# Side-chain chemistry at the interface of a minibinder and a DUF2188 protein

A binder that covers a mixed surface must fit its nonpolar groups while compensating any polar groups it deprives of water. The site considered here, on a DUF2188 domain-containing protein from Rhodocyclaceae, posed that problem across a helix, neighbouring strands and loops. All structures and binding outcomes below were predicted by computation, and none came from an assay.

Target sequence: MMERDFSVVAIKVNCSGSWANLVTVPAARYDEVKAACTVLAGAHRGPIRFKAIDAAGGVIEEYSPMPPSGICEWHEPRHRR

Starting minibinder, 91 residues: QSRREIIRRFAAAIEALVDAAESGDADAFLESFAEKQESEDETSSASARRFRQFFEQAIRTIRRKIKEGKMNRDEIKEELIKAFIKWILEN

Computed backbone of the complex, before any changes:
């Protein structure tokens, strides 16, 4: 059985310079959490970052400044080159 | 659309709640916020009651940590953001 539809995703948040646990959700609810975090980031004053971590401990995506623009958005880590 | 608007409304409330938590007025803010939503419509009222109930535990934790030592604004934000996401997932 593939793990895609039944995996969990852990979300972390960083306002303080350190990553704090936010929530762990089924993968099916990941898009919902991303959308909520994006809305929150739009209302938030100051720097805020998120990252999503799969069950194996790998970072799936992060919400942080995207070079070269520097605008915050969800993107895959280390997928520039 | 109405769910996205509710989320946007409550996300904006979190910044005000952070300000209120720093000033020591978080319980008053939550009560006032819930009362305002009760006067708007049934959906807003139910959501606001759940919002208040859900955030009360986070506020207690913040107050305790402030009394025991320092809890800076960024740490307050992270605790309230955690509660907000949990509220969304359960509502």

The binder faced the target with helices 1 and 4. Each trial introduced mutations into the best design so far, called the reference, and was compared with it. All mutations were in the binder.

## 1. R3Y+I7V+K82E+I88F

Binder Arg3 formed a salt bridge with target Glu32, close to the like-charged target Arg29. Ile7, Lys82 and Ile88 lay against target Val39, Leu22 and Ala36, respectively. Predicted binding was reduced. Tyr3 made no lasting contact, whereas the other positions kept their partners and Phe88 also reached target Glu32. Losing the salt bridge may have contributed.

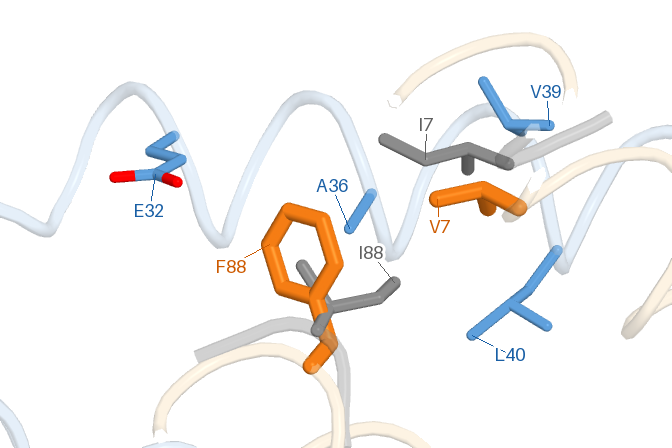
I88F and I7V, with old side chains in gray, new ones in orange, and target Glu32, Ala36, Val39 and Leu40 in blue. Only one of the repeated predictions is pictured each time, with dashes for its possible hydrogen bonds; the text follows the consensus of the predictions, so the two can differ.

## 2. E78M+I81T

Binder Glu78 touched target Val13 and hydrogen-bonded to target Cys15 and Ser16, while Ile81 rested on target Leu22 and Leu40. The calculation strongly disfavored the pair. No reliable binding geometry emerged, perhaps because methionine could not replace the hydrogen bonds or threonine covered the leucines poorly.

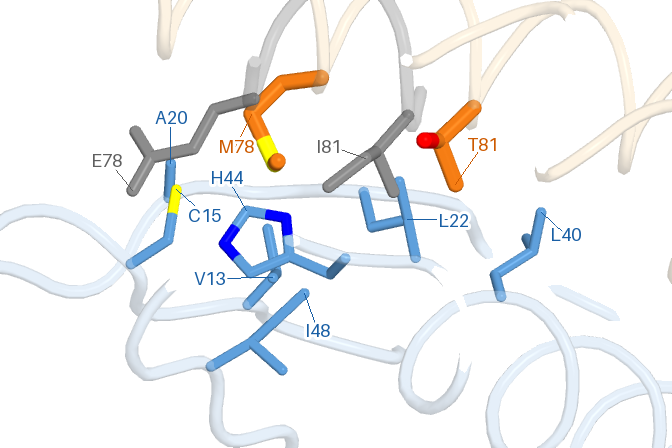
E78M and I81T beside target Val13, Cys15, Leu22 and Leu40.

## 3. I7Y+I81M

Binder Ile7 contacted target Val39, and Ile81 lay against target Leu22 and Leu40. Predicted binding improved, and this variant became the reference. Met81 kept target Leu40 and reached Ile48, while Tyr7 only grazed target Val39. Methionine's flexible, unbranched chain plausibly suited this nonpolar patch, although its effect was not isolated. The gain came despite losses elsewhere, including the Arg3 salt bridge.

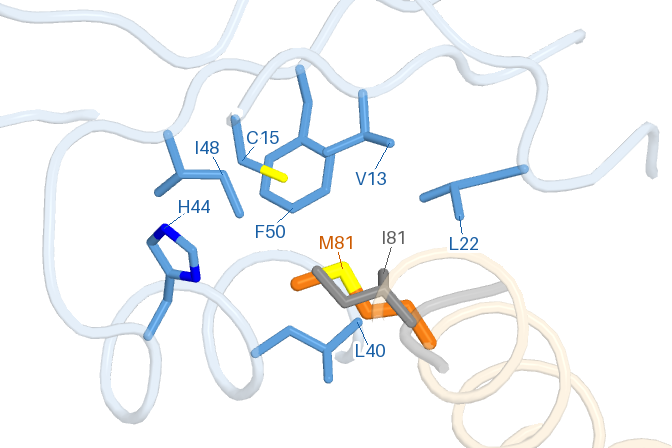
I81M among target Leu22, Leu40, His44 and Ile48.

## 4. I14L+I88V

Binder Ile14 lightly touched target Leu40, and Ile88 sat on target Ala36. The calculation favored the pair, which was carried forward. Both positions kept their contacts, and binder Met81 now also met target Cys15. Small changes in shape may have let the helices settle more closely.

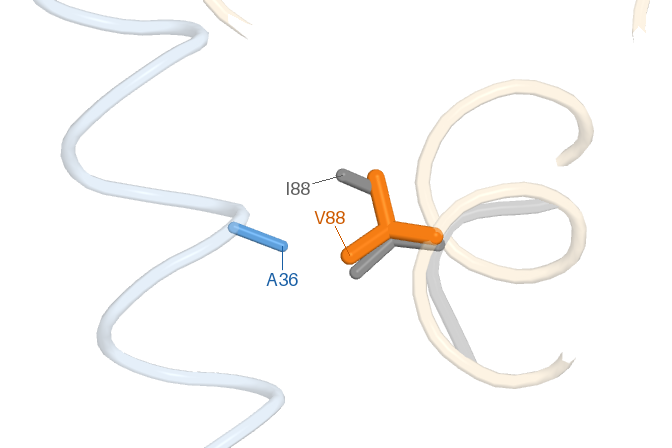
I88V beside target Ala36.

## 5. R9I+E15D+D74S+E78T

Binder Arg9 had no stable partner, Glu15 hydrogen-bonded to the backbone of target Arg45, Asp74 rested on target Ser16, and Glu78 skimmed the area around target Val13. Predicted binding fell sharply. Asp15 formed a salt bridge with target Arg45, but Ser74 and Thr78 made only marginal contacts. Met81 also lost target Cys15 and Val88 lost target Ala36, suggesting that looser packing outweighed the new charge pair.

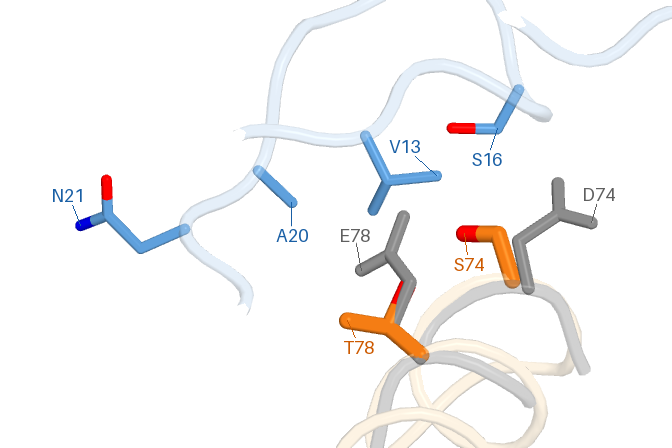
E78T and D74S near target Val13, Ser16, Ala20 and Asn21.

## 6. R8V+D74Q+M81W+F84V

Binder Arg8 brushed target Val39, and Asp74 met target Ser16. Met81 contacted target Cys15, Leu40 and Ile48, while Phe84 covered target Val39 and Leu40. The combination was heavily disfavored by the calculation, which could not place the binder with confidence. Enlarging one central side chain while shrinking its neighbour may have spoiled the fit.

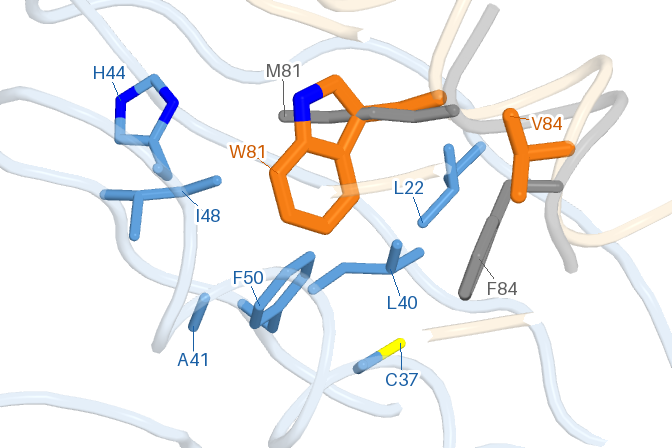
M81W and F84V with target Leu22, Leu40, His44 and Ile48.

## 7. R4I+Y7L+E78I+N91S

Binder Arg4 and Asn91 made no persistent contact, Tyr7 grazed target Val39, and Glu78 loosely touched target Val13, Ser16, Ala20 and Leu22. Predicted binding was improved, and all four mutations entered the reference. Leu7 settled on target Val39, which Ile4 also brushed, and Ile78 lay against target Val13 and Cys15. Met81 gave up its contact with that cysteine, and Ser91 stayed free. Aliphatic groups probably suited these nonpolar partners, particularly in place of a carboxylate that is costly to dehydrate, but no single mutation could be credited.

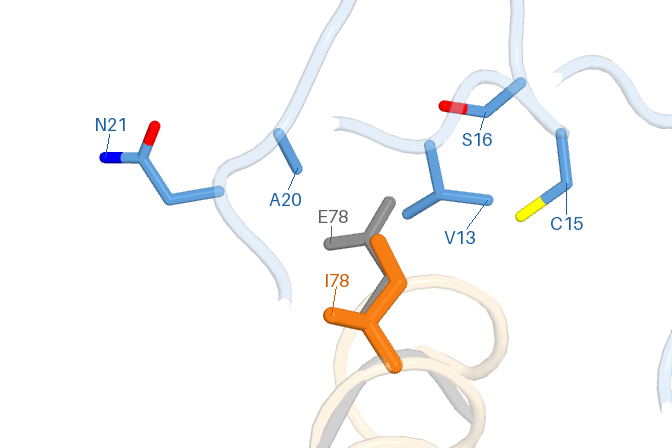
E78I beside target Val13, Cys15 and Ser16.

## 8. T61K+N72S

Neither Thr61 in binder helix 3 nor Asn72 in a binder loop engaged the target. Predicted binding was essentially unchanged, and the reference was kept. Both replacements also stayed off the interface, which probably explained the tolerance.

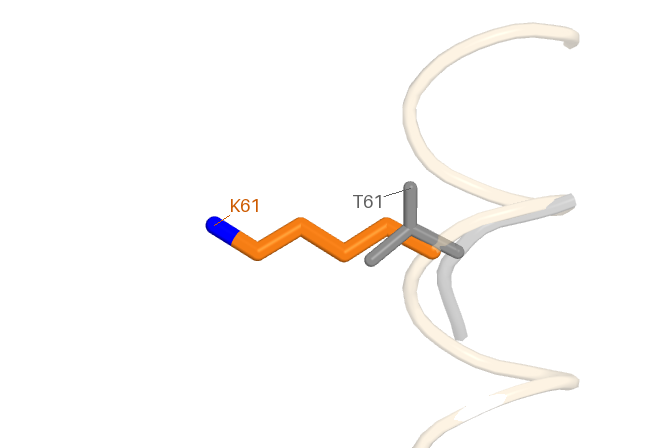
T61K, with no target residue near enough to draw.

## 9. R3V+K70G

Binder Arg3 by now only brushed target Glu32, and the loop residue Lys70 had no target partner. The calculation disfavored this variant. Neither new residue held a contact. Removing positive charge near target Glu32 or loosening the loop with glycine could have been responsible.

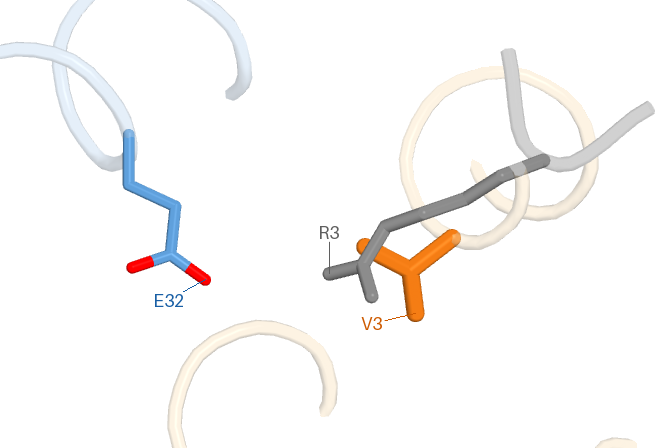
R3V near target Glu32.

## 10. R8I+A12D+M81E+F84Y

Binder Arg8 and Ala12 lightly touched target Val39 and Ala43, respectively. Met81 and Phe84 shared target Leu40, with Met81 extending to target Ile48. Predicted binding was greatly reduced. Asp12 gained a salt bridge to target Arg45, and Glu81 hydrogen-bonded to target His44 but lost Ile48. Tyr84 stayed on target Leu40, and Ile8 disengaged. The new polar bonds probably failed to repay the cost of placing a charge against leucine.

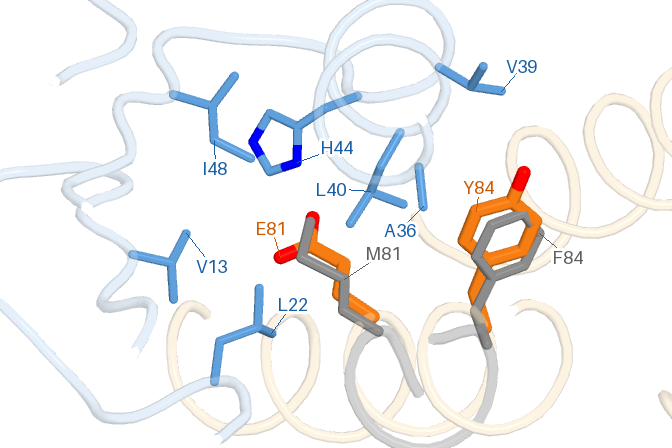
M81E and F84Y with target Val39, Leu40, His44 and Ile48.

## 11. V18L+Q37V

Val18 in binder helix 1 and Gln37 in helix 2 lay outside the interface. The calculation strongly disfavored their replacement. Neither new residue engaged the target, although binder Val88 lost target Ala36. The contacts did not explain so large an effect.

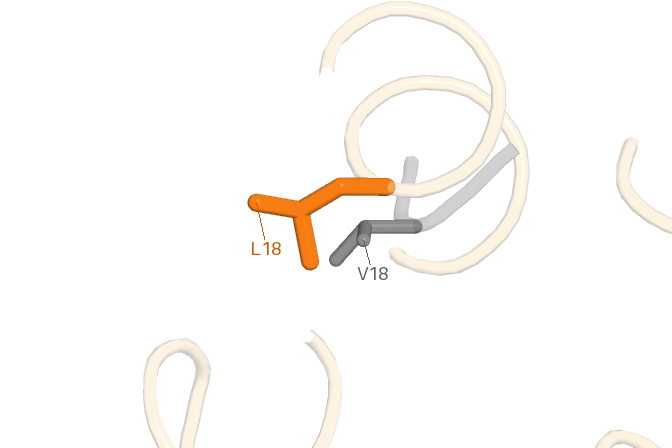
V18L, with no target residue within drawing range.

## 12. A11L+M81F

Binder Ala11 sat against target Val39, and Met81 against target Leu40 and Ile48. A large reduction in predicted binding followed. Leu11 met target Ala43 instead, Phe81 kept the methionine's partners, and binder Leu89 lost target Glu32. Added bulk at either position may have shifted the helices.

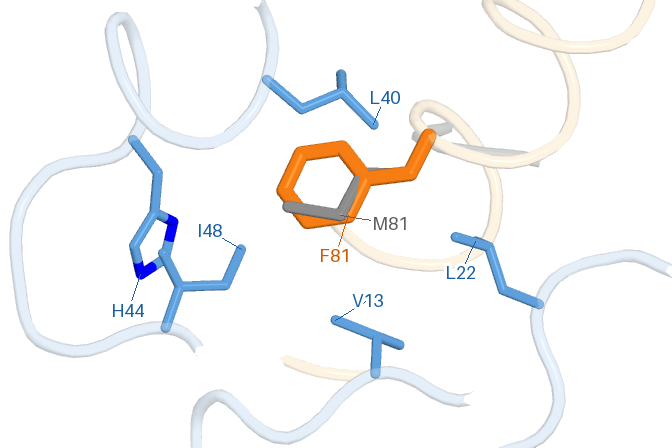
M81F among target Leu22, Leu40, His44 and Ile48.

## 13. A11R+A12Y+D74S+M81W

Binder Ala11 contacted target Val39, Ala12 grazed target Ala43, Asp74 met target Ser16, and Met81 spanned target Leu40 and Ile48. Predicted binding dropped steeply. Arg11 and Tyr12 both reached target Ala43 and Trp81 added target His44, while Ser74 made only faint contact. Binder Phe84 and Val88 lost target Leu40 and Ala36, as though the larger residues had propped helix 4 away.

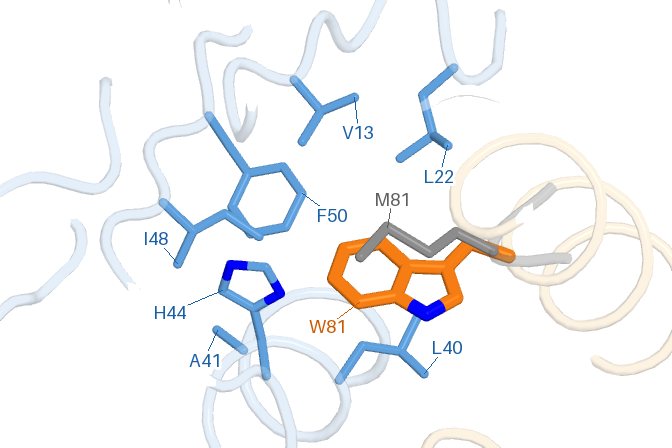
M81W beside target Leu40, His44, Ile48 and Phe50.

## 14. S39R+D74S

Ser39 in binder helix 2 had no target partner, whereas Asp74 rested on target Ser16. Predicted binding was reduced. Arg39 remained unengaged, and Ser74 merely skimmed target Cys15 and Ser16. Helix 1 gained contacts along the target helix, but Ala11 and Val88 lost theirs. A weaker hold on the target loop may have let the binder shift.

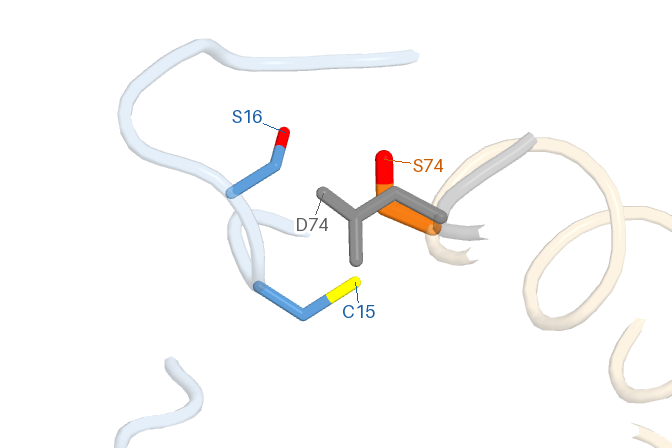
D74S beside target Cys15 and Ser16.

## 15. M81L+F84A

Binder Met81 and Phe84 both lay on target Leu40, and Met81 also reached target Ile48. This pair was strongly disfavored by the calculation. Leu81 retained only target Leu40, which Ala84 scarcely touched. Binder Leu7 and Phe10 moved onto that leucine but apparently could not make up for the lost reach and volume.

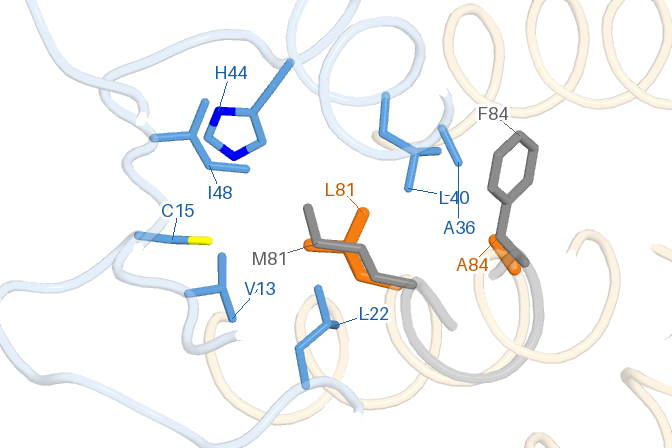
M81L and F84A with target Leu22, Ala36, Leu40 and Ile48.

## 16. L7R+F84I+V88N+L89E

Binder Leu7, Phe84 and Val88 covered target Val39, Leu40 and Ala36, respectively. Leu89 lay against target Arg29, Glu32 and Val33, with a backbone hydrogen bond to the arginine. Predicted binding was much reduced, and no dependable complex was obtained. Introducing charged and polar groups probably disrupted the nonpolar face.

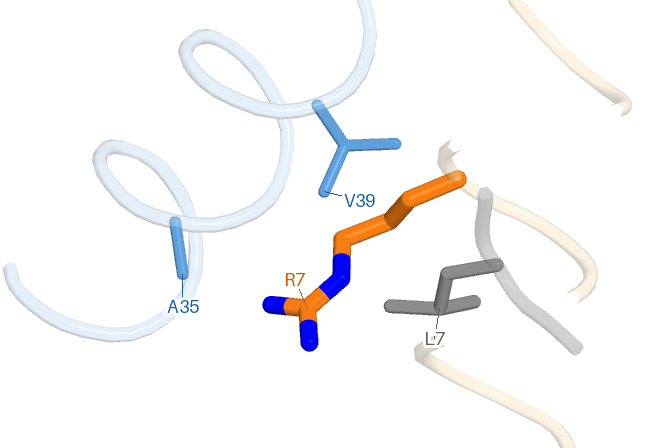
L7R near target Ala35 and Val39, with the variant laid onto the reference's pose.

## 17. S23R+Q57K

Ser23 in binder helix 1 and Gln57 in helix 3 made no sustained contact with the target. The calculation disfavored the mutations by a wide margin. Both new residues remained off the interface. Binder Ile4 and Leu7 gained contacts while Ala11 and Val88 lost theirs, but these shifts offered no clear explanation.

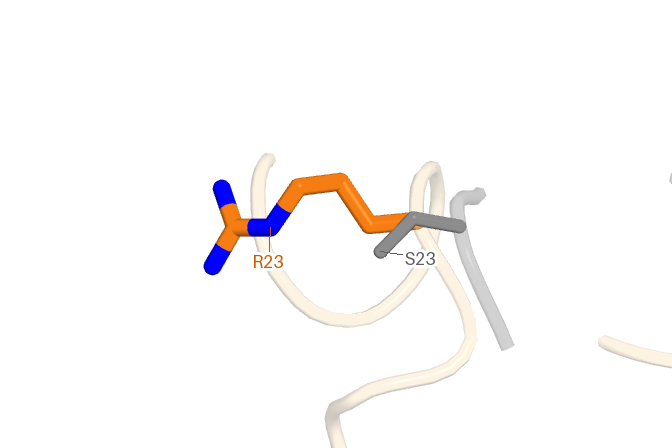
S23R, with no target residue close enough to show.

## 18. D74S+F84L

Binder Asp74 touched target Ser16, and Phe84 covered target Leu40. Predicted binding declined greatly. Leu84 kept its partner, but Ser74 barely did, and Ala11 and Val88 again lost their contacts as Ile4 and Leu7 gained others. The loss exceeded that in trial 14, which shared D74S, suggesting that leucine was a poor substitute for the aromatic ring.

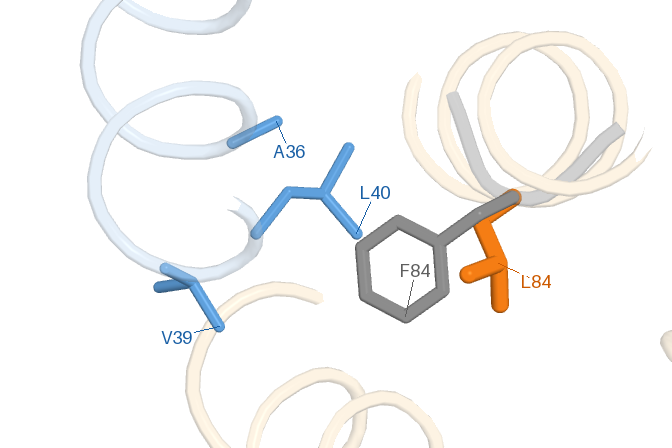
F84L beside target Ala36, Val39 and Leu40.

## 19. L14F+I78V

Binder Leu14 grazed target Leu40, and Ile78 lay on target Val13 and Cys15. The calculation heavily disfavored the change. Phe14 pressed against target Leu40 and His44, Val78 exchanged target Cys15 for Ala20, and Ala11 lost target Val39. Crowding by the ring or poorer coverage of the target loop may have been the cause.

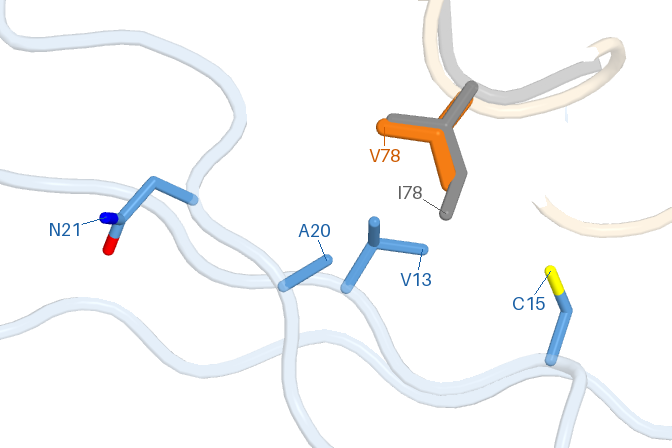
I78V near target Val13, Cys15, Ala20 and Asn21.

## What the predictions favored

The best design was that of trial 7, which differed from the start by R4I+I7L+I14L+E78I+I81M+I88V+N91S. Its predicted binding was greatly improved over the starting design, and its interface was modelled with confidence.

Final sequence: QSRIEILRRFAAALEALVDAAESGDADAFLESFAEKQESEDETSSASARRFRQFFEQAIRTIRRKIKEGKMNRDEIKIELMKAFIKWVLES

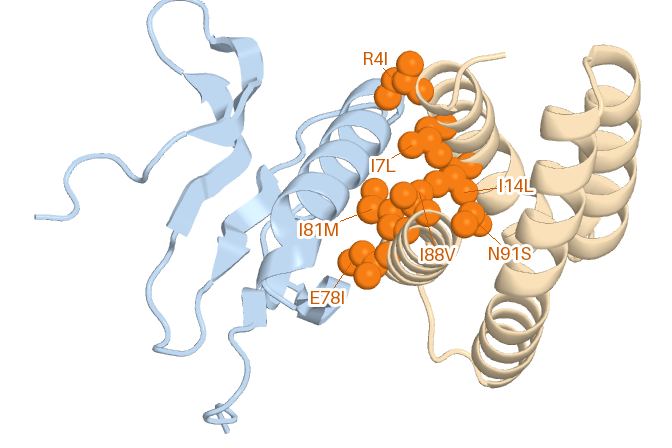
The final complex, with the target in pale blue, the binder in pale orange, and side chains that differ from the start as orange spheres.

The predictions favored a closely fitted nonpolar face on binder helix 4. Ile78 covered target Val13 and Cys15, flexible Met81 spanned target Leu40 and Ile48, and aromatic Phe84 lay on target Leu40. Ile85 met target Leu22, Val23 and Leu40, compact Val88 sat on target Ala36, and Leu89 engaged target Arg29, Glu32 and Val33. From helix 1, aliphatic Leu7 and small Ala11 held target Val39. Charged residues bordered this face, with Glu15 at target Arg45, Asp74 at target Ser16, Lys82 at target Leu22, and Lys77 hydrogen-bonded to target His44.

The calculation disfavored variants that put polar groups into the nonpolar face, enlarged Ala11, placed a ring at position 81, or replaced Arg3, Asp74 or Phe84. These preferences were inferred from combined mutations, and even changes away from the interface were sometimes costly. Overall, the predictions favored nonpolar side chains of the appropriate length and shape around target Leu40 over added bulk or new salt bridges.